An antibody Fv against the ribosomal processing cysteine protease Prp

The starting design is an antibody Fv that sits across helices, strands and loops of the ribosomal processing cysteine protease Prp from Bacillaceae. All structures and effects on binding described here are a prediction model's presumably reasonable guesses, and none has been measured.

Target sequence: MTKITIERIKDGRIGSFKISGHAFFSDYGTDIVCAGISAVSVGTVNALEAICHIDSEINTVIDEKKGFLKYQLPVDLNDDDMQKAQLILEAMIVSLQTIAASYGDYVTINE

Starting design: VH: QVQLVQSGAEVKKPGASVKVSCKGSGYTKTNPYYHWVRQAPGQRLEWIGEIDTGRGDSKYNQKFKGRVTLTVDISASTAYMELSSLRSEDTAVYYCARTRFFFGLIIWGQGTLVTVSS VL: DVVMTQSPLSLPVTPGEPASISCRSSQSYENKSLSKIANWYLQKPGQSPQLLIYGLEFEASGVPDRFSGSGSGTDFTLKISRVEAEDVGVYYCMQKLNGKKTFGQGTKVEIK

Backbone model:
């Protein structure tokens, strides 16, 4: 069971997200749900770095053995980068919700 | 398996330049960076810099300011490090390395010995 | 610039015994950093470095459970619960701060 948690700050903006119970780096090509979640979540972290210039290494904690990823968005982004980051993160949530709608026995999303 | 294969050893005179290549094979998930690290004989590992393969942006250790240029040829899956105005103290093994999804430098090339001698 | 200082620089060991290597950074992480990039590498004789520990405490894929990392602030420790003959080589700590990676001097681990 993959558990996805989205944390929003007081004004509704996304501040962080966490994924647990997930094999991010398996060489197995067998679990379409895990592959989809990995592609969307890892792709989003990379997009935040490429587009918003956020250093992913200092904003991401990952434990490969436990299948855990936590991402923290920096609070000190300029307005343009923060706006882009929120759009990228909202797109990630929609993609993850699409997966969960089809595979709800394997994935839960808590906001 | 992801592998990094570097160009062969080089012997250079002071004041010359050297360009070391690093060809990647296999596919690399997530992190788009090539890193360069050197090790002079009997010395510690020393980070030279990194280049983002997607944007072409580079960061350099200030020690090498103005003497090092990192480039990438995306179509050839090859990164390059050029070091100019060589000095004898630049004699070292030069490594390229890549990260896999925020793990740090996990994939290392075999190293390229650059010898600078009069 | 960040300076990373390792101790000891030479560590003779007996197989089966525990070992511990310390690393101190001249600068601490920013309070806002989620991940503390303090990594440990092993360079076996004649080989390229290999990653042992990333993100302060997480074992790289294929690394035996006898290796563990810990630390806080400016002080980081690598522990080997039971040293094996294959563990000989030079151990390096590395920290990323302000976009720059800095290695320690290395600790040479040898069998007594």
């Amino acid at each position: 069971m993959t558990k996805i948690t989205i944390e929003r700050i007081k004004d509704g903006r996304i501040g962080s997200f966490k994924i647990s119970g997930h094999a991010f780096f398996s060489d197995y090509g067998t679990d379409i749900v895990c592959a989809g979640i990995s592609a969307v979540s890892v792709g989003t972290v990379n997009a935040l770095e490429a587009i918003c210039h956020i250093d992913s290494e200092i904003n991401t904690v990952i434990d490969e053995k436990k299948g855990f990823l936590k991402y923290q968005l920096p609070v000190d982004l300029n307005d343009d980068d923060m706006q882009k980051a929120q759009l990228i993160l909202e797109a990630m949530i929609v993609s993850l919700q699409t997966i969960a709608a089809s595979y709800g026995d394997y994935v839960t999303i808590n906001e | 398996q992801v592998q990094l294969v570097q160009s062969g050893a080089e012997v250079k005179k002071p004041g010359a330049s050297v360009k070391v290549s690093c060809k990647g094979s296999g596919y690399t998930k997530t992190n788009p960076y090539y890193h360069w690290v050197r090790q002079a004989p009997g010395q510690r590992l020393e980070w030279i810099g990194e280049i983002d393969t997607g944007r072409g942006d580079s960061k350099y250790n200030q020690k090498f300011k103005g003497r090092v240029t990192l480039t990438v040829d995306i179509s050839a899956s090859t990164a390059y490090m050029e070091l100019s105005s060589l000095r004898s103290e630049d004699t070292a093994v030069y490594y390229c390395a890549r990260t896999r999804f925020f793990f740090g430098l996990i994939i290392w090339g075999q190293g390229t010995l650059v010898t600078v001698s009069s | 610039d960040v300076v990373m200082t390792q101790s000891p620089l030479s560590l003779p060991v007996t197989p089966g015994e525990p070992a511990s290597i310390s690393c101190r950074s001249s600068q601490s992480y920013e309070n806002k950093s989620l991940s503390k990039i303090a990594n440990w590498y092993l360079q076996k004789p004649g080989q390229s470095p290999q990653l042992l520990i990333y993100g302060l405490e997480f074992e790289a894929s294929g690394v035996p459970d006898r290796f563990s990392g810990s630390g806080s602030g400016t002080d980081f420790t690598l522990k080997i619960s039971r040293v094996e003959a294959e563990d000989v080589g030079v151990y390096y700590c590395m920290q990323k701060l302000n976009g720059k990676k800095t290695f320690g001097q290395g600790t040479k681990v040898e069998i007594k």

Binder residues are marked HC for the heavy chain or LC for the light chain, and unmarked residues belong to the target. Numbering is sequential along each chain.

The third heavy-chain loop lays HC Phe101, HC Phe102 and HC Phe103 over a largely hydrophobic patch that includes Phe25, Val42, Val45 and Ile62. Nearby, HC Tyr33 hydrogen-bonds to Glu49, and HC Arg55 to the backbone of Ala50. LC Leu34 and LC Ser35 pair backbone to backbone with Ile58, while charged light-chain residues form salt bridges with Asp55, Glu57 and Lys65. This design is the first reference, and any mutant predicted to improve on the reference replaces it.

With HC D52L and HC D57R, the Fv is expected to be a much stronger binder. Neither aspartate in the second heavy-chain loop has a steady partner on the target. HC Leu52 now rests against Ala50, while HC Arg57 lies along His53 and hydrogen-bonds to it and to the backbone of Glu49 and Ala50. HC Arg100 also gains a salt bridge with Glu64, though HC Arg55 loses its backbone bond. Removing negative charge near Glu49 and offering donors to the end of a helix plausibly both help, but their shares cannot be separated here. This mutant becomes the reference.

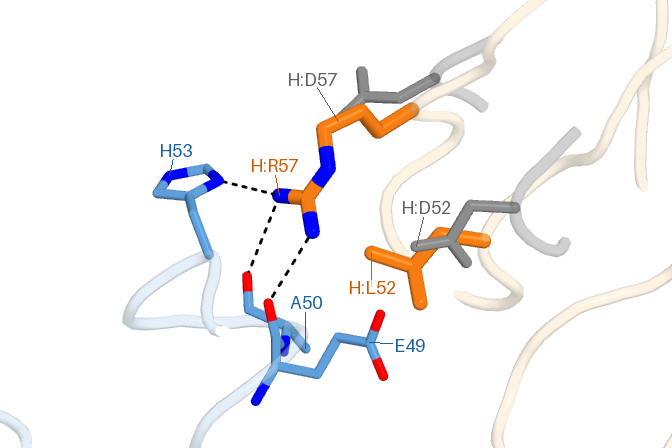
HC D52L and HC D57R beside Glu49, Ala50 and His53, with old side chains in gray, new ones in orange and target residues in blue. Each close-up shows one of several predicted models, with close polar atoms joined by dashes; the discussion ignores those that don't recur across predictions.

HC R57S makes the modelled interaction weaker. Serine keeps none of the arginine's contacts with Glu49, Ala50 and His53, probably because it is too short to reach them. The reference keeps HC Arg57.

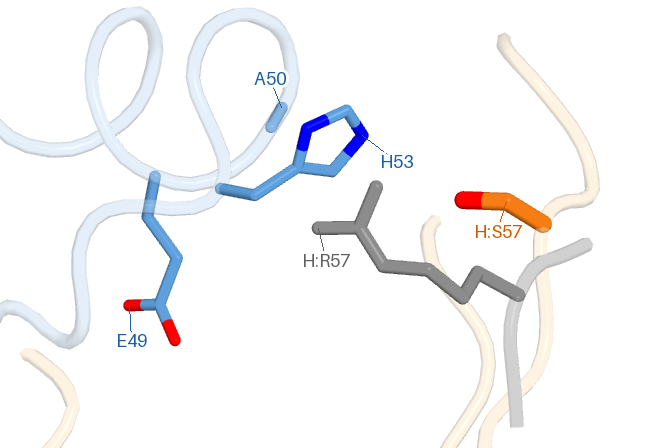
HC R57S with target residues Glu49, Ala50 and His53.

The mutant HC L105Q, in the third heavy-chain loop, is expected to be a much weaker binder. The leucine has no stable target contact, and the glutamine only grazes Glu64. Yet the neighbours rearrange: despite some new contacts with Glu64, HC Arg100 loses its salt bridge there, HC Phe101 leaves Phe25, and HC Phe102 leaves Val45. The leucine may support the loop's shape in a way a polar side chain cannot, and it stays.

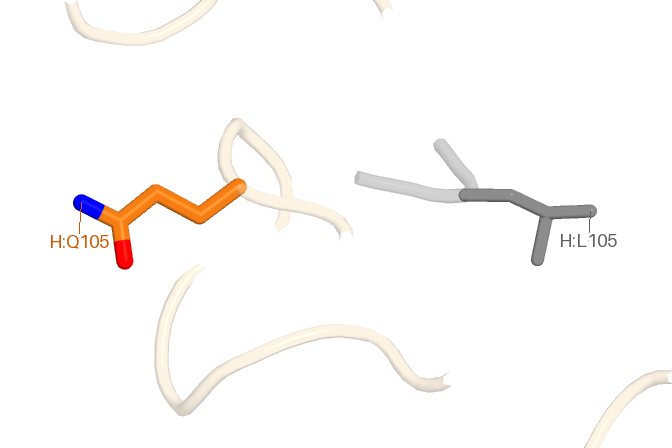
HC L105Q, with the old binder laid onto the new pose.

When HC I106V is combined with LC I37P, the modelled interaction gets stronger. HC position 106 has no steady hold on the target with either side chain. In the first light-chain loop, LC Pro37 touches both Glu57 and Ile58, where the isoleucine reaches only Glu57, and LC Ser35 gains hydrogen bonds to the backbone of Glu57 and Thr60. Proline may stiffen the loop in a useful shape, although an indirect contribution from the valine remains possible. Both mutations enter the reference.

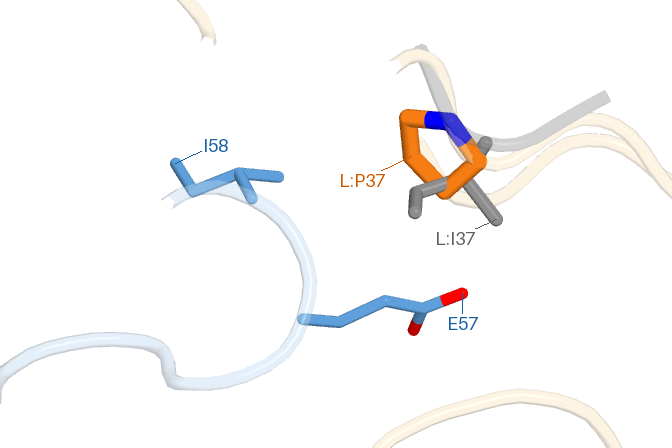
LC I37P with target residues Glu57 and Ile58.

A weaker binder is expected from HC P32T, in the first heavy-chain loop. The proline sits against Asn46, whereas threonine finds no lasting partner. Hydrogen bonds also disappear from HC Lys29 to Ser26, HC Thr30 to Asn46 and HC Arg100 to Phe25, suggesting that the rigid ring helps position the surrounding residues. The proline is retained.

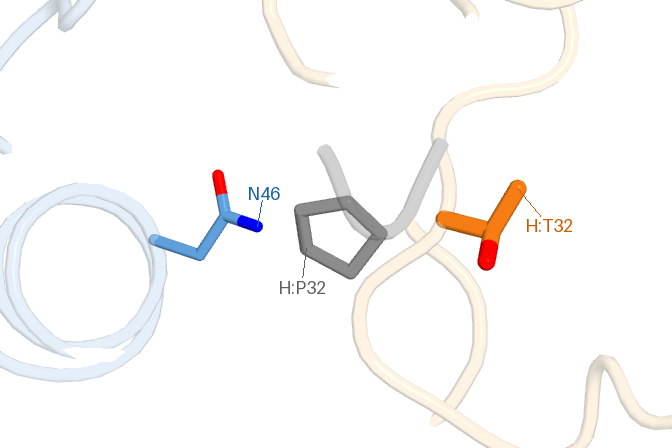
HC P32T with target residue Asn46.

Pairing HC P32H with HC R55F weakens the modelled interaction. Histidine gives up the Asn46 contact, and the same surrounding hydrogen bonds go as with threonine. HC Phe55 leans on Ala50, as the arginine does. The repeated pattern points toward loss of the proline, though neither mutation is tested alone. Neither is kept.

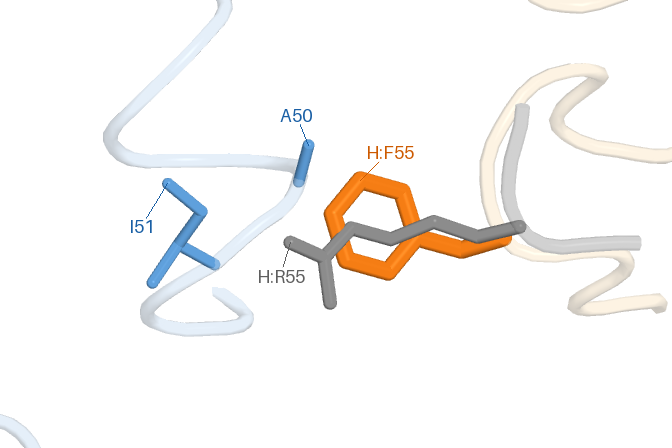
HC R55F with target residues Ala50 and Ile51.

HC R100I together with LC P37T is expected to give a much weaker binder. In the reference, HC Arg100 forms salt bridges with Asp27 and Glu64 and hydrogen-bonds to the backbone of Phe25. Isoleucine has neither charge nor a side-chain donor and replaces none of this. LC Thr37 keeps Glu57 but loses Ile58, and LC Ser35 loses its bond to Glu57. Both sites may contribute to the decline, and the reference is unchanged.

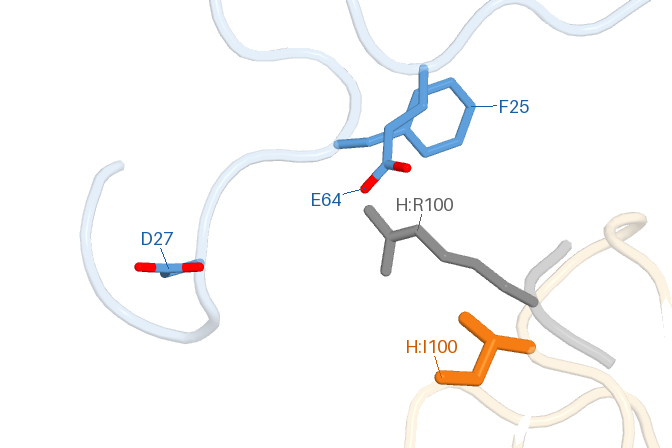
HC R100I with target residues Phe25, Asp27 and Glu64.

The modelled interaction gets much weaker with HC R57K and LC S35L. Lysine merely brushes His53, without the arginine's hydrogen bonds, and HC Tyr33 loses its bond to Glu49. LC Leu35 touches Glu57 but gives up the serine's bonds to the backbone of Glu57, Ile58 and Thr60. A small polar residue probably suits this stretch of exposed backbone better than a bulky hydrophobic one, though the pairing leaves the blame uncertain. Both mutations are dropped.

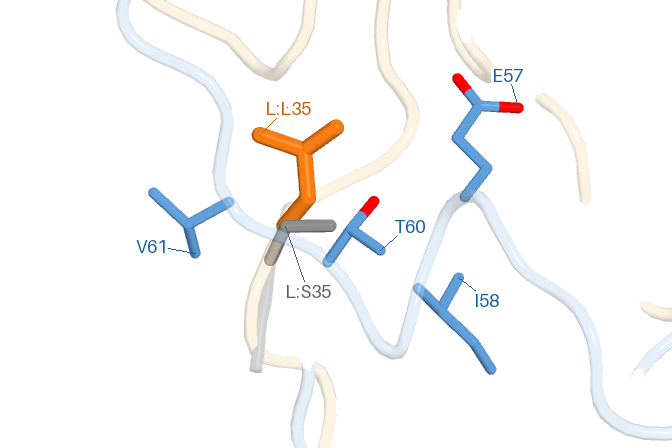
LC S35L with target residues Glu57, Ile58, Thr60 and Val61.

HC F103L is expected to be a weaker binder. Leucine preserves the phenylalanine's contact with Ile62 and even adds Glu64, but HC Arg100 no longer rests against Glu64, HC Phe102 leaves Thr60, and HC Thr30 loses its bond to Asn46. An aromatic ring may be better at keeping the third heavy-chain loop seated. The reference stands.

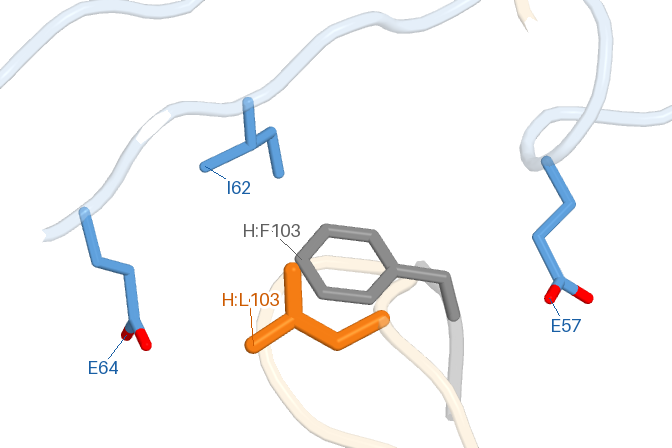
HC F103L with target residues Glu57, Ile62 and Glu64.

HC F103Y strengthens the modelled interaction. Tyrosine keeps an aromatic ring against Ile62 and also lies against Glu64, forming a hydrogen bond with it. A ring with a polar tip seems well matched to this boundary between hydrophobic and acidic surface. HC Tyr103 joins the reference.

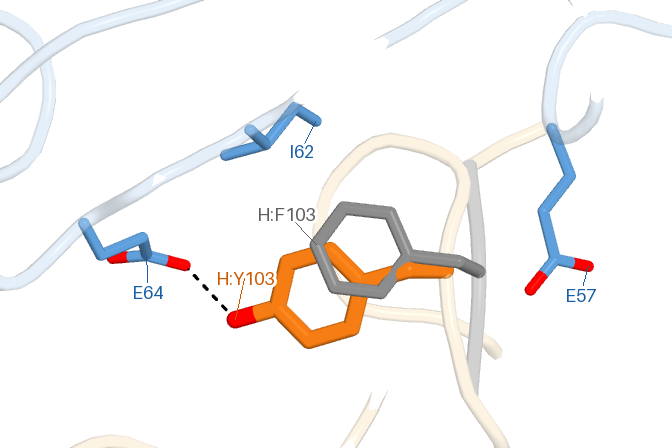
HC F103Y with target residues Glu57, Ile62 and Glu64.

With HC L52W and HC R57K, the modelled interaction is about unchanged. Tryptophan extends the leucine's contact with Ala50 to Asn46 and Glu49, while lysine loses the arginine's backbone bonds and scarcely reaches His53. The broader contact may offset the lost bonds, so neither mutation can be assumed neutral alone. The pair is not carried forward.

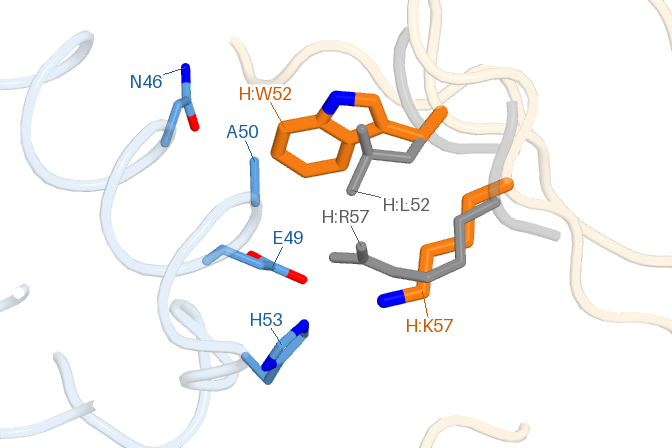
HC L52W and HC R57K with target residues Asn46, Glu49, Ala50 and His53.

The mutant carrying HC R57Y and LC F58I is expected to be a weaker binder. Tyrosine covers Glu49 and His53 without the arginine's hydrogen bonds. Glu49 gains a salt bridge with HC Lys59 but also comes close to the like-charged HC Glu50. In the second light-chain loop, LC Phe58 lies across Val61 and Asp63, whereas isoleucine only skims Ile62 and Asp63. Either mutation could account for the result, and neither is adopted.

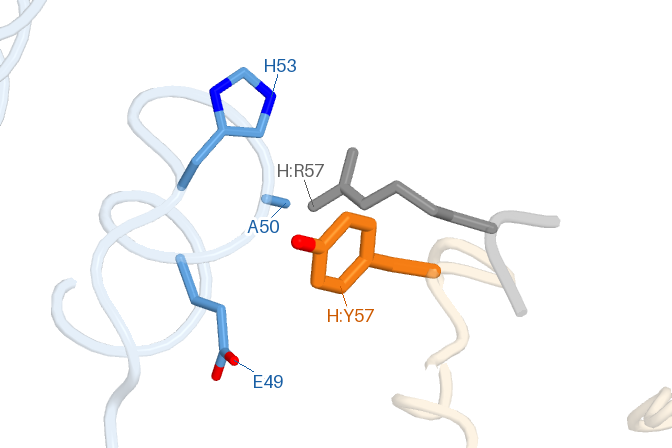
HC R57Y with target residues Glu49, Ala50 and His53.

Combining HC R57D with HC Y103K makes the modelled interaction much weaker. Aspartate loses the arginine's hold on Glu49, Ala50 and His53, and HC Tyr33 also lets go of Glu49. HC Lys103 still touches Ile62 and Glu64, exchanging the tyrosine's hydrogen bond for a salt bridge. That bridge apparently cannot make up for the missing arginine, the missing ring or both. The reference stays as it is.

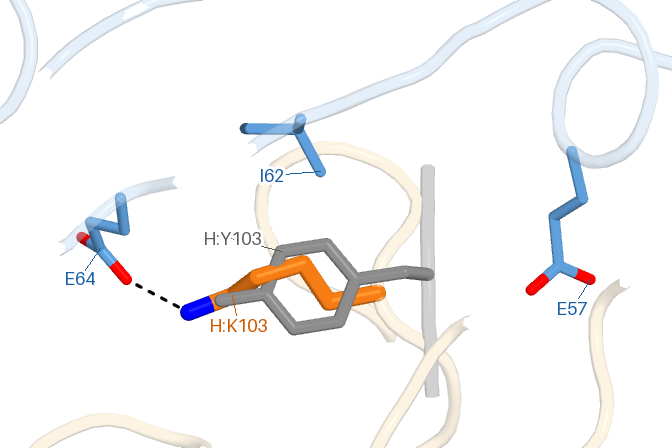
HC Y103K with target residues Glu57, Ile62 and Glu64.

For HC K29P with HC G104D, the expectation is a much weaker binder. HC Lys29, in the first heavy-chain loop, hydrogen-bonds to the backbone of Phe24 and Ser26 and touches Ser38, all of which proline loses. In the third loop, HC Gly104 lies just within reach of Glu57, so aspartate puts one negative charge beside another. HC Arg100 also loses its links to Phe25 and Asp27. Lost bonds and repulsion are both plausible causes, and the pair is set aside.

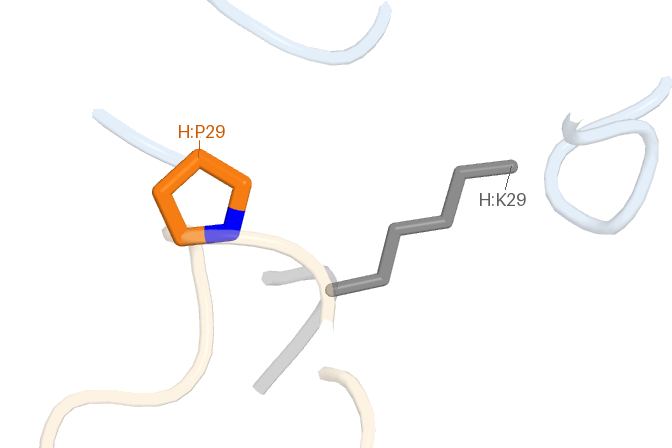
HC K29P, with the old binder laid onto the new pose.

The best design of the series carries HC D52L, HC D57R, HC F103Y, HC I106V and LC I37P. It is expected to be a much stronger binder than the starting design, and its interface is predicted with confidence.

Final design: VH: QVQLVQSGAEVKKPGASVKVSCKGSGYTKTNPYYHWVRQAPGQRLEWIGEILTGRGRSKYNQKFKGRVTLTVDISASTAYMELSSLRSEDTAVYYCARTRFFYGLVIWGQGTLVTVSS VL: DVVMTQSPLSLPVTPGEPASISCRSSQSYENKSLSKPANWYLQKPGQSPQLLIYGLEFEASGVPDRFSGSGSGTDFTLKISRVEAEDVGVYYCMQKLNGKKTFGQGTKVEIK

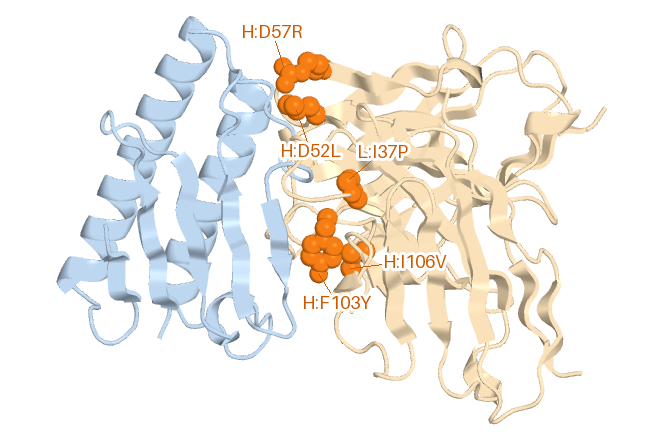
The whole final complex, with the target in pale blue, the binder in pale orange and side chains that differ from the start as orange spheres.

The predictions favor an aromatic centre surrounded by hydrogen-bond donors and complementary charges. HC Phe101 and HC Phe102 cover the hydrophobic patch, and at HC position 103, beside Ile62 and Glu64, tyrosine ranks above phenylalanine and leucine below it. Single mutations also support a long donor at HC Arg57 for the backbone of Glu49 and Ala50, a rigid HC Pro32 against Asn46, and a hydrophobic HC Leu105 despite its lack of steady target contact.

On the less certain evidence of paired mutations, the predictions favor a hydrophobic residue at HC position 52, positive side chains at HC Lys29 and HC Arg100, a small polar LC Ser35 with LC Pro37 along Glu57 to Thr60, and an aromatic LC Phe58 over Val61. They argue against acidic residues facing Glu49 or Glu57, against replacing side chains that bond to the target's backbone, and against assuming that a loop residue is free to change because it does not touch the target.